Q: A tryptophan on one strand of the target faces this minibinder. What protein does it belong to?

A: A GNAT family N-acetyltransferase from Chloroflexota, possibly just one domain of it.

Q: Here is the target: MTWGSRRCVMEVRRIRADEGAALREVRLRALRLAPEAFHTTLDEASLHPEAEWHDRAARGASGAYEAMFVVDRGGGLLGGMIYTNALADPPHDAFISSMYLDEDLRGGGMADALMQAAESWARAMGSPRVELWASYGNQRARRFYERHGYVLGGVDEPWERGGGSSLYVKDLESEVRAAD

And here is the starting binder: ESLYELFLKYARKNPELTRKVLAEFHRLFRDFRRGDDSGLSFEKLKERFEEIVERFLERLDERSGLSPEEKEKLRRYFRQYLEDLLDFHNFFFQ

Modelled complex:
Amino acid sequence: MTWGSRRCVMEVRRIRADEGAALREVRLRALRLAPEAFHTTLDEASLHPEAEWHDRAARGASGAYEAMFVVDRGGGLLGGMIYTNALADPPHDAFISSMYLDEDLRGGGMADALMQAAESWARAMGSPRVELWASYGNQRARRFYERHGYVLGGVDEPWERGGGSSLYVKDLESEVRAAD
Amino acid sequence: ESLYELFLKYARKNPELTRKVLAEFHRLFRDFRRGDDSGLSFEKLKERFEEIVERFLERLDERSGLSPEEKEKLRRYFRQYLEDLLDFHNFFFQ
Repeated sequence: MTWGSRRCVMEVRRIRADEGAALREVRLRALRLAPEAFHTTLDEASLHPEAEWHDRAARGASGAYEAMFVVDRGGGLLGGMIYTNALADPPHDAFISSMYLDEDLRGGGMADALMQAAESWARAMGSPRVELWASYGNQRARRFYERHGYVLGGVDEPWERGGGSSLYVKDLESEVRAAD
Repeated sequence: ESLYELFLKYARKNPELTRKVLAEFHRLFRDFRRGDDSGLSFEKLKERFEEIVERFLERLDERSGLSPEEKEKLRRYFRQYLEDLLDFHNFFFQ
């Protein structure tokens, strides 16, 4: 007898409302592995009750003003995330934060897919621009954003826990006209 | 009832007020990122954010009535919101 096998499919998709536990796990892993990347500390996040992670997943899954996209590793595991926030009426600049991708998933197009999902959502909201911050010391990330059309916004933020970050900005309106 | 469902309940009753408070948050973070607040620190950003939240809750209470429990739940909702917005991005491409 031959057993059927299920193909493991890794994909970028919007988070689901029932993924609070999975969100907690990937968020705490990101905080442990890259603490300089986040304002929130691992200690702070570890103290949040389970109900709070459920609320965060629900906001990301169906929020009118925010969305979270994730890399689905299969088996109930998430391998990456990106958070975006925007207003549609009146339209406001979108803001991207909390971007993370597991090390073994880097360099294979997953980061591109996360960014594209967040930007597509921001465009659907009518945002004229997307803003994000990139660490000074992370030249690969900065080149990634520049490849995606982000340019320096001329503002730097010294980070209390070391290093600093630069504001990057992408104008979504000029891309629409250029594509015509 | 989750914190998000509670927020939605009052946001639907008060759409203009909700849009205004979210726009105030976006302006605050834009100004912080662009250096518009002279001497601004991370701690001052949090202080300004909490002031905006308290004014919003006061206006909601005036228009729709809020129990003390509902006010505290909405404060917790906005603390989560702030954490998500403040997790600035240092994506690593090792």

How firm are your answers?

A: Structures and binding effects alike are computed rather than measured, and may be mistaken.

Q: Does N90D, in the binder's tail loop, help or harm binding?

A: Neither, as predicted. The asparagine rests against target A37, whereas the aspartate hydrogen-bonds to target S135 and N138. The binder shifts and loses hydrogen bonds elsewhere, which may cancel the gain. The starting design remains the running best.

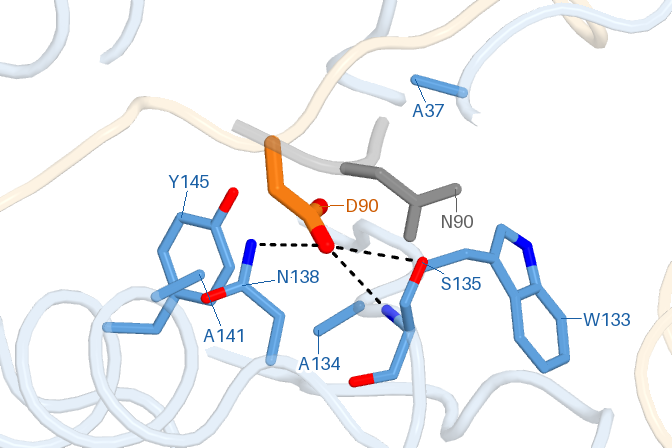
N90D near target A37, S135 and N138, with the old side chain gray, the new one orange and target residues blue. Dashes in these pictures mark polar contacts in a single prediction; the text counts only contacts that most of the models share.

Q: Does D84F, in binder helix 4, improve the fit?

A: No, predicted binding is about unchanged. The aspartate forms salt bridges with target R27, R56 and R59 but sits near the like-charged E66. The ring lies against target R27, R56, M68 and Y83, so packing perhaps makes up for the lost charge pairs.

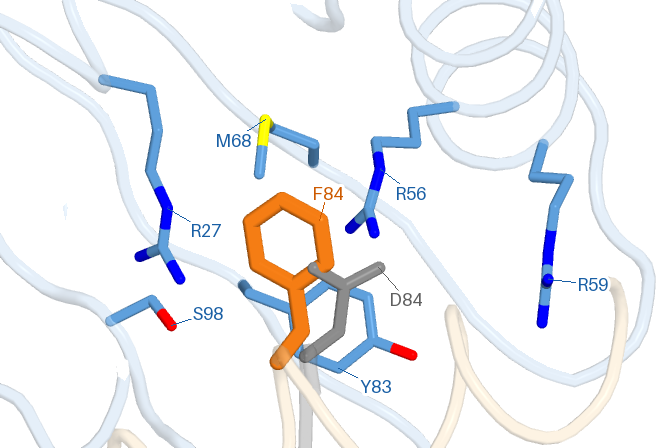
D84F among target R27, R56, M68 and Y83.

Q: What is the expected affinity change for Q80S, also in helix 4?

A: None to speak of. Serine keeps glutamine's contact with target E52 and R56 and adds a hydrogen bond to R59, while others disappear elsewhere. The longer side chain seems dispensable.

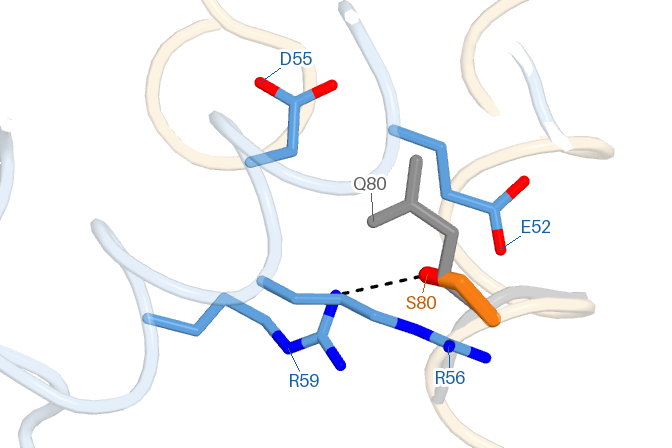
Q80S beside target E52, R56 and R59.

Q: Do Y81F in helix 4 and Q94R at the tail's tip together help or harm?

A: Neither, by prediction. Without its hydroxyl, binder residue 81 trades a hydrogen bond to target N85 for contact with target L87. The arginine forms a salt bridge with target E36, where glutamine only skimmed the surface. Their separate effects are unknown.

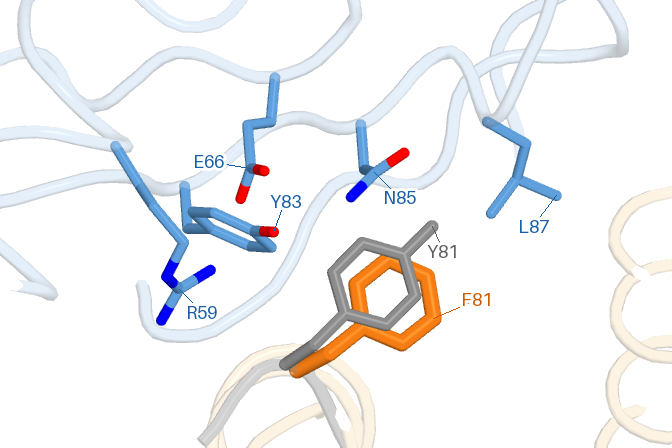
Y81F near target N85 and L87.

Q: Does E43R, in helix 3, improve the interface?

A: Yes, predicted binding improves, making this the running best. Neither side chain touches the target steadily, so local contacts don't explain it. Elsewhere, binder S2 gains a hydrogen bond to target D55, and binder R34 a salt bridge with target D93.

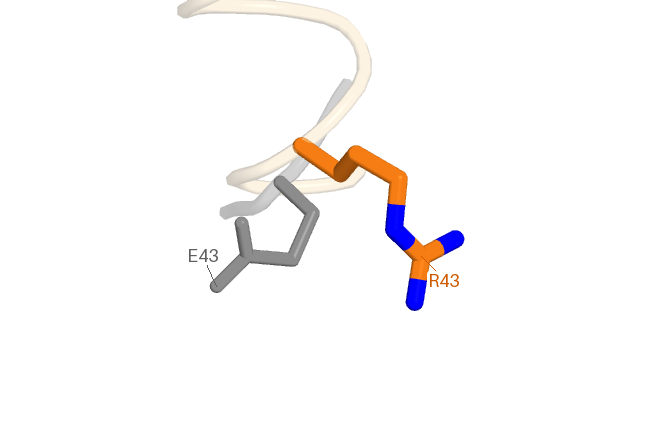
E43R, with no target residue close enough to draw.

Q: What should H89G, in the tail, do to affinity?

A: Little is expected, and it isn't kept. Histidine only brushes the target in this model, so there may be little to lose. Glycine makes a backbone hydrogen bond with target A37.

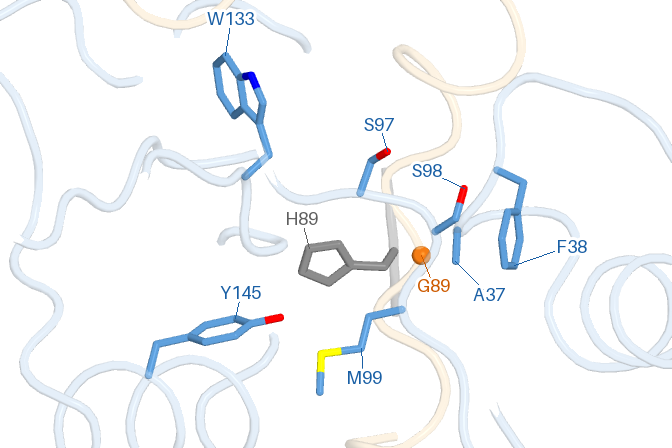
H89G near target A37, F38 and S98.

Q: Does R33E, in helix 2, help or harm?

A: It harms predicted binding. Arginine lies along target F95 and W133, the tryptophan you mentioned, and pairs with E131. Glutamate hardly reaches W133, and its negative charge is probably unwelcome near E131.

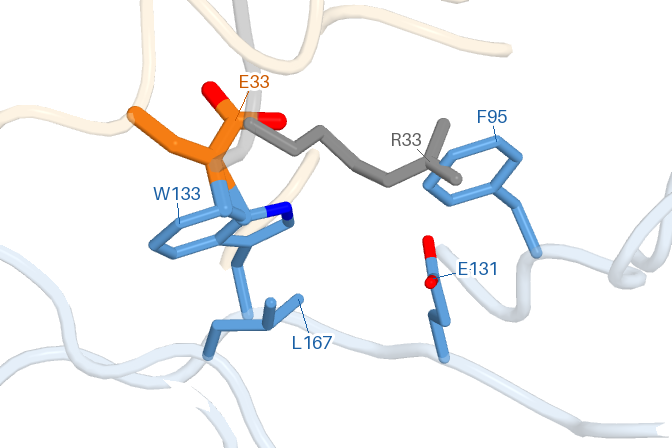
R33E facing target F95, E131 and W133.

Q: Do A23S in helix 2 and L85K in helix 4 improve complementarity?

A: No, modelled binding worsens. Serine hydrogen-bonds to target H92, which alanine only grazed. Lysine keeps leucine's contact with target N85, hydrogen-bonds to it and reaches F95, but binder Y81 loses its own bond to N85. Burying a charge may be costly, though neither change can be blamed alone.

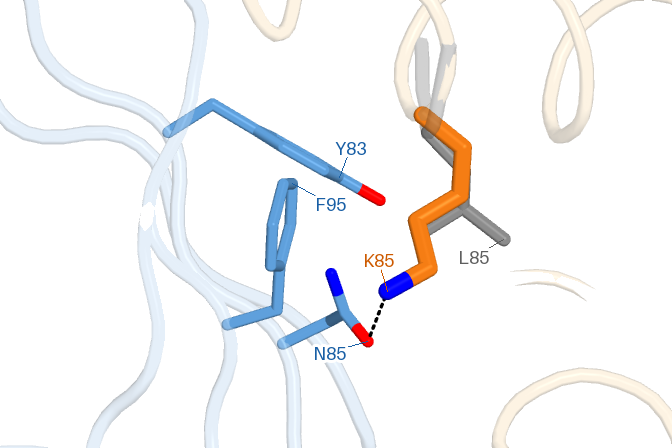
L85K beside target Y83, N85 and F95.

Q: What is the expected affinity change for F93L, in the tail?

A: A decrease. In this comparison the phenylalanine nestles against target L33 and A34, while leucine ends up by target R106 and R140. The smaller side chain may anchor the tail less well, though the phenylalanine's own placement varies between models.

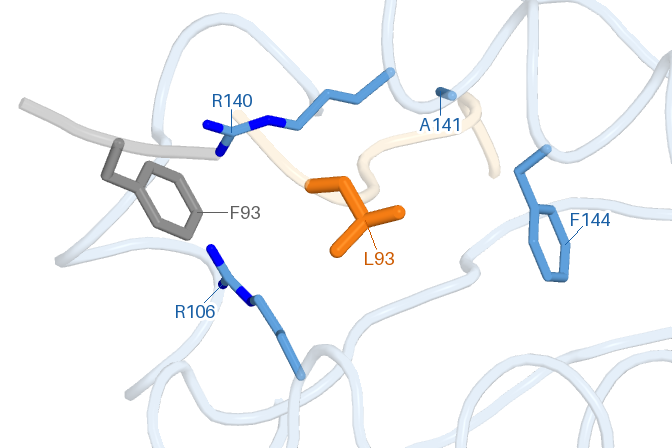
F93L near target R106, R140 and F144, with the old binder laid onto the new pose.

Q: Tell me plainly whether D84E, in helix 4, helps or harms.

A: It helps, as predicted, and joins the running best. Glutamate keeps the salt bridges to target R27, R56 and R59 and no longer sits close to E66. Its extra carbon plausibly eases the repulsion while preserving the attraction, which phenylalanine gave up.

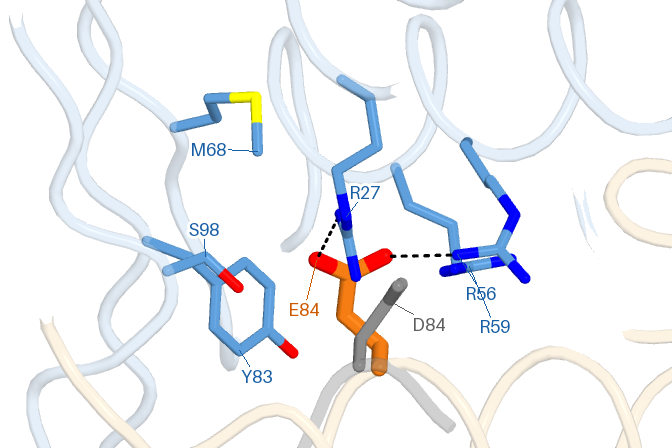
D84E among target R27, R56 and R59.

Q: Do Y4E in helix 1 and H89R in the tail improve the fit?

A: No, predicted binding worsens sharply. Tyrosine covers target D55, A58 and R59, whereas glutamate gives up those contacts and approaches the like-charged E66. Arginine loses the hydrogen bond histidine now makes to target S165, and touches W159. Either change could be responsible.

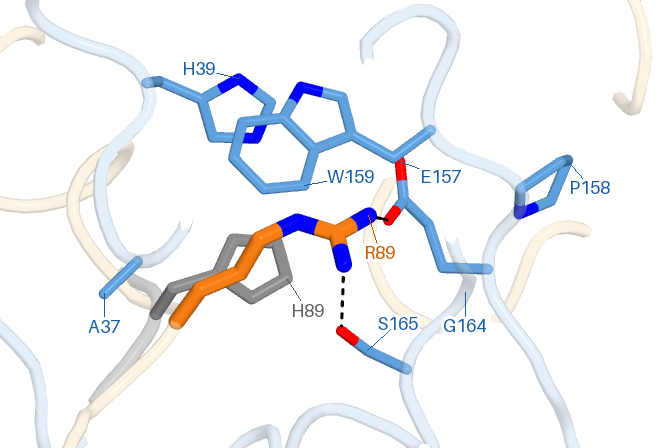
H89R near target A37, W159 and S165.

Q: What is the expected effect of F29H, in helix 2?

A: An increase in affinity, and it is carried forward. Phenylalanine has no lasting target contact, but histidine settles against target F95. The smaller, more polar ring may fit that spot better.

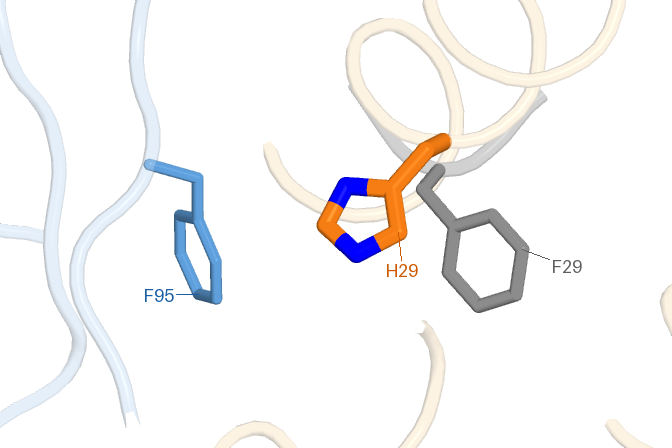
F29H beside target F95.

Q: Do Y81F in helix 4 and F91G in the tail help or harm?

A: They help predicted binding, and both enter the running best. Binder Y81 is by now only loosely engaged, while F81 presses against target R59, Y65 and E66. Glycine sheds the ring's contacts with target R27, A30, A34 and Y100 but keeps the backbone bond to M99, and may let the tail settle more easily. This round isolates neither change.

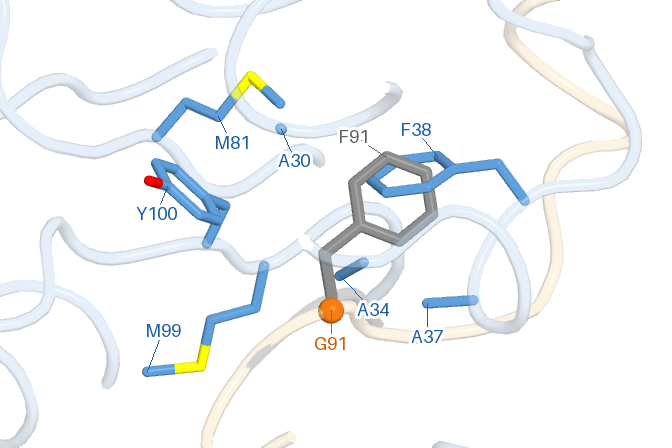
F91G near target A34, M99 and Y100.

Q: Does F88G, also in the tail, improve complementarity?

A: No, computed binding worsens. This ring sits against target F95 and W133, and glycine leaves that aromatic surface with less cover. Binder F32 and R33 also lose contacts with W133, suggesting that the ring supports a cluster.

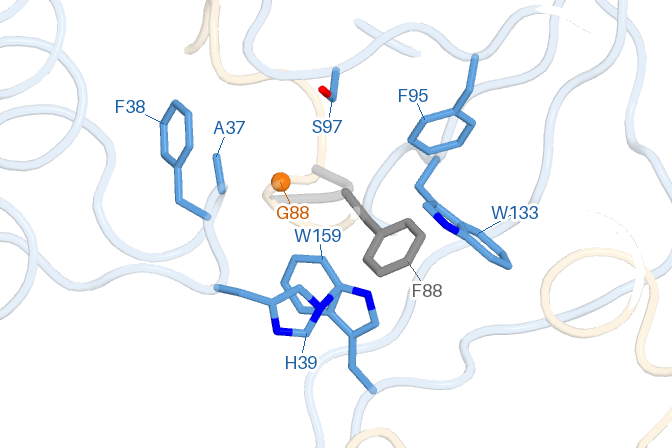
F88G near target F95 and W133.

Q: What is the expected affinity change for L85M, in helix 4?

A: A decrease. Leucine rests on target N85, which methionine scarcely meets. Lysine also featured in a weaker prediction, so a compact, branched side chain may suit this place better than a long, flexible one.

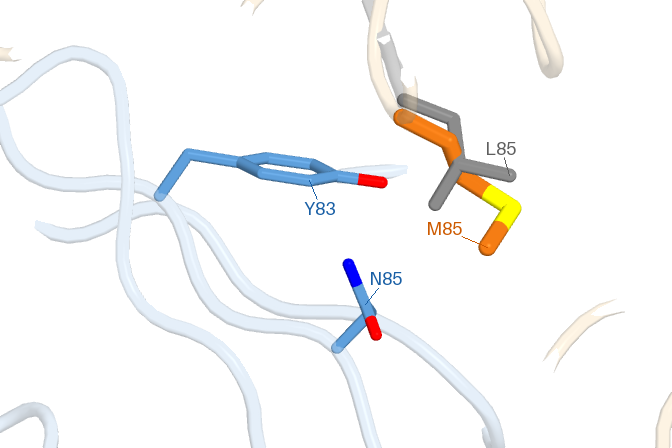
L85M beside target Y83 and N85.

Q: Does H26I, in helix 2, help or harm?

A: Neither, in the prediction, so histidine stays. Isoleucine keeps the contact with target H92 and loses the one with target L87. The position appears fairly tolerant.

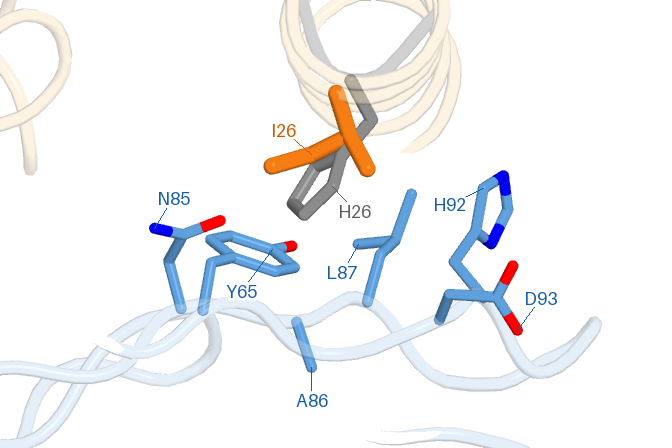
H26I near target L87 and H92.

Q: Does Y77E, in helix 4, improve the interface?

A: No, predicted binding becomes far worse. Tyrosine lies against target R59, but with glutamate the binder cannot be placed reliably, so there are no new contacts to read. A nearby arginine seemingly doesn't make an acid a substitute for a ring.

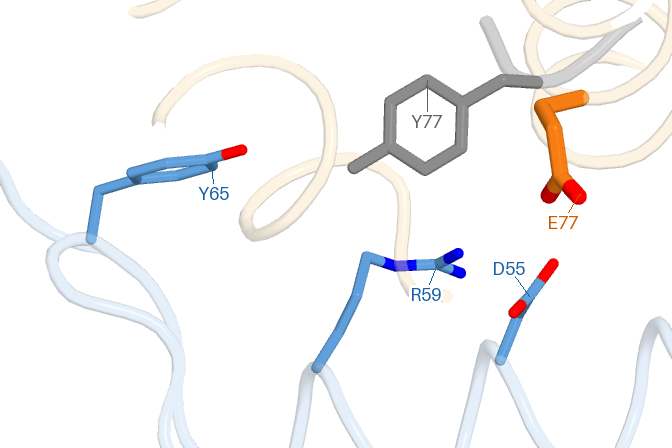
Y77E near target D55, R59 and Y65, with the variant laid onto the earlier design's pose.

Q: Which design comes out best overall?

A: The one carrying F29H, E43R, Y81F, D84E and F91G. Its predicted binding is far better than the starting design's, and its interface is modelled with confidence.

Its sequence is: ESLYELFLKYARKNPELTRKVLAEFHRLHRDFRRGDDSGLSFRKLKERFEEIVERFLERLDERSGLSPEEKEKLRRYFRQFLEELLDFHNGFFQ

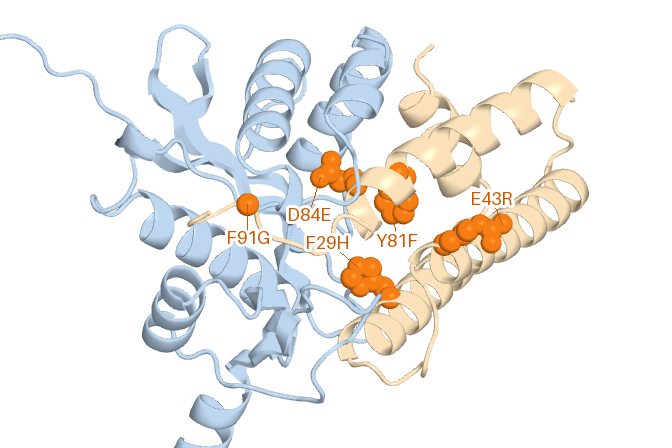
The final complex, with the target pale blue, the binder pale orange and side chains that differ from the start as orange spheres.

Q: What does this target want from a binder?

A: The predictions favor covering target F95 and W133 with binder F88, R33 and H29, with R33 also pairing with target E131. They favor glutamate at binder position 84, facing target R27 and R56, and aromatic rings at 77, and probably 4 and 81, around target R59. Leucine suits binder position 85 and phenylalanine suits 93, while 91 can do without a side chain. Arginine at 43 is favored for unclear reasons, and 26, 80 and 90 tolerate the changes tried.

The predictions argue against acids at binder positions 33 and 77, and possibly 4, against shrinking the rings at 88 and 93, and against long, flexible side chains at 85.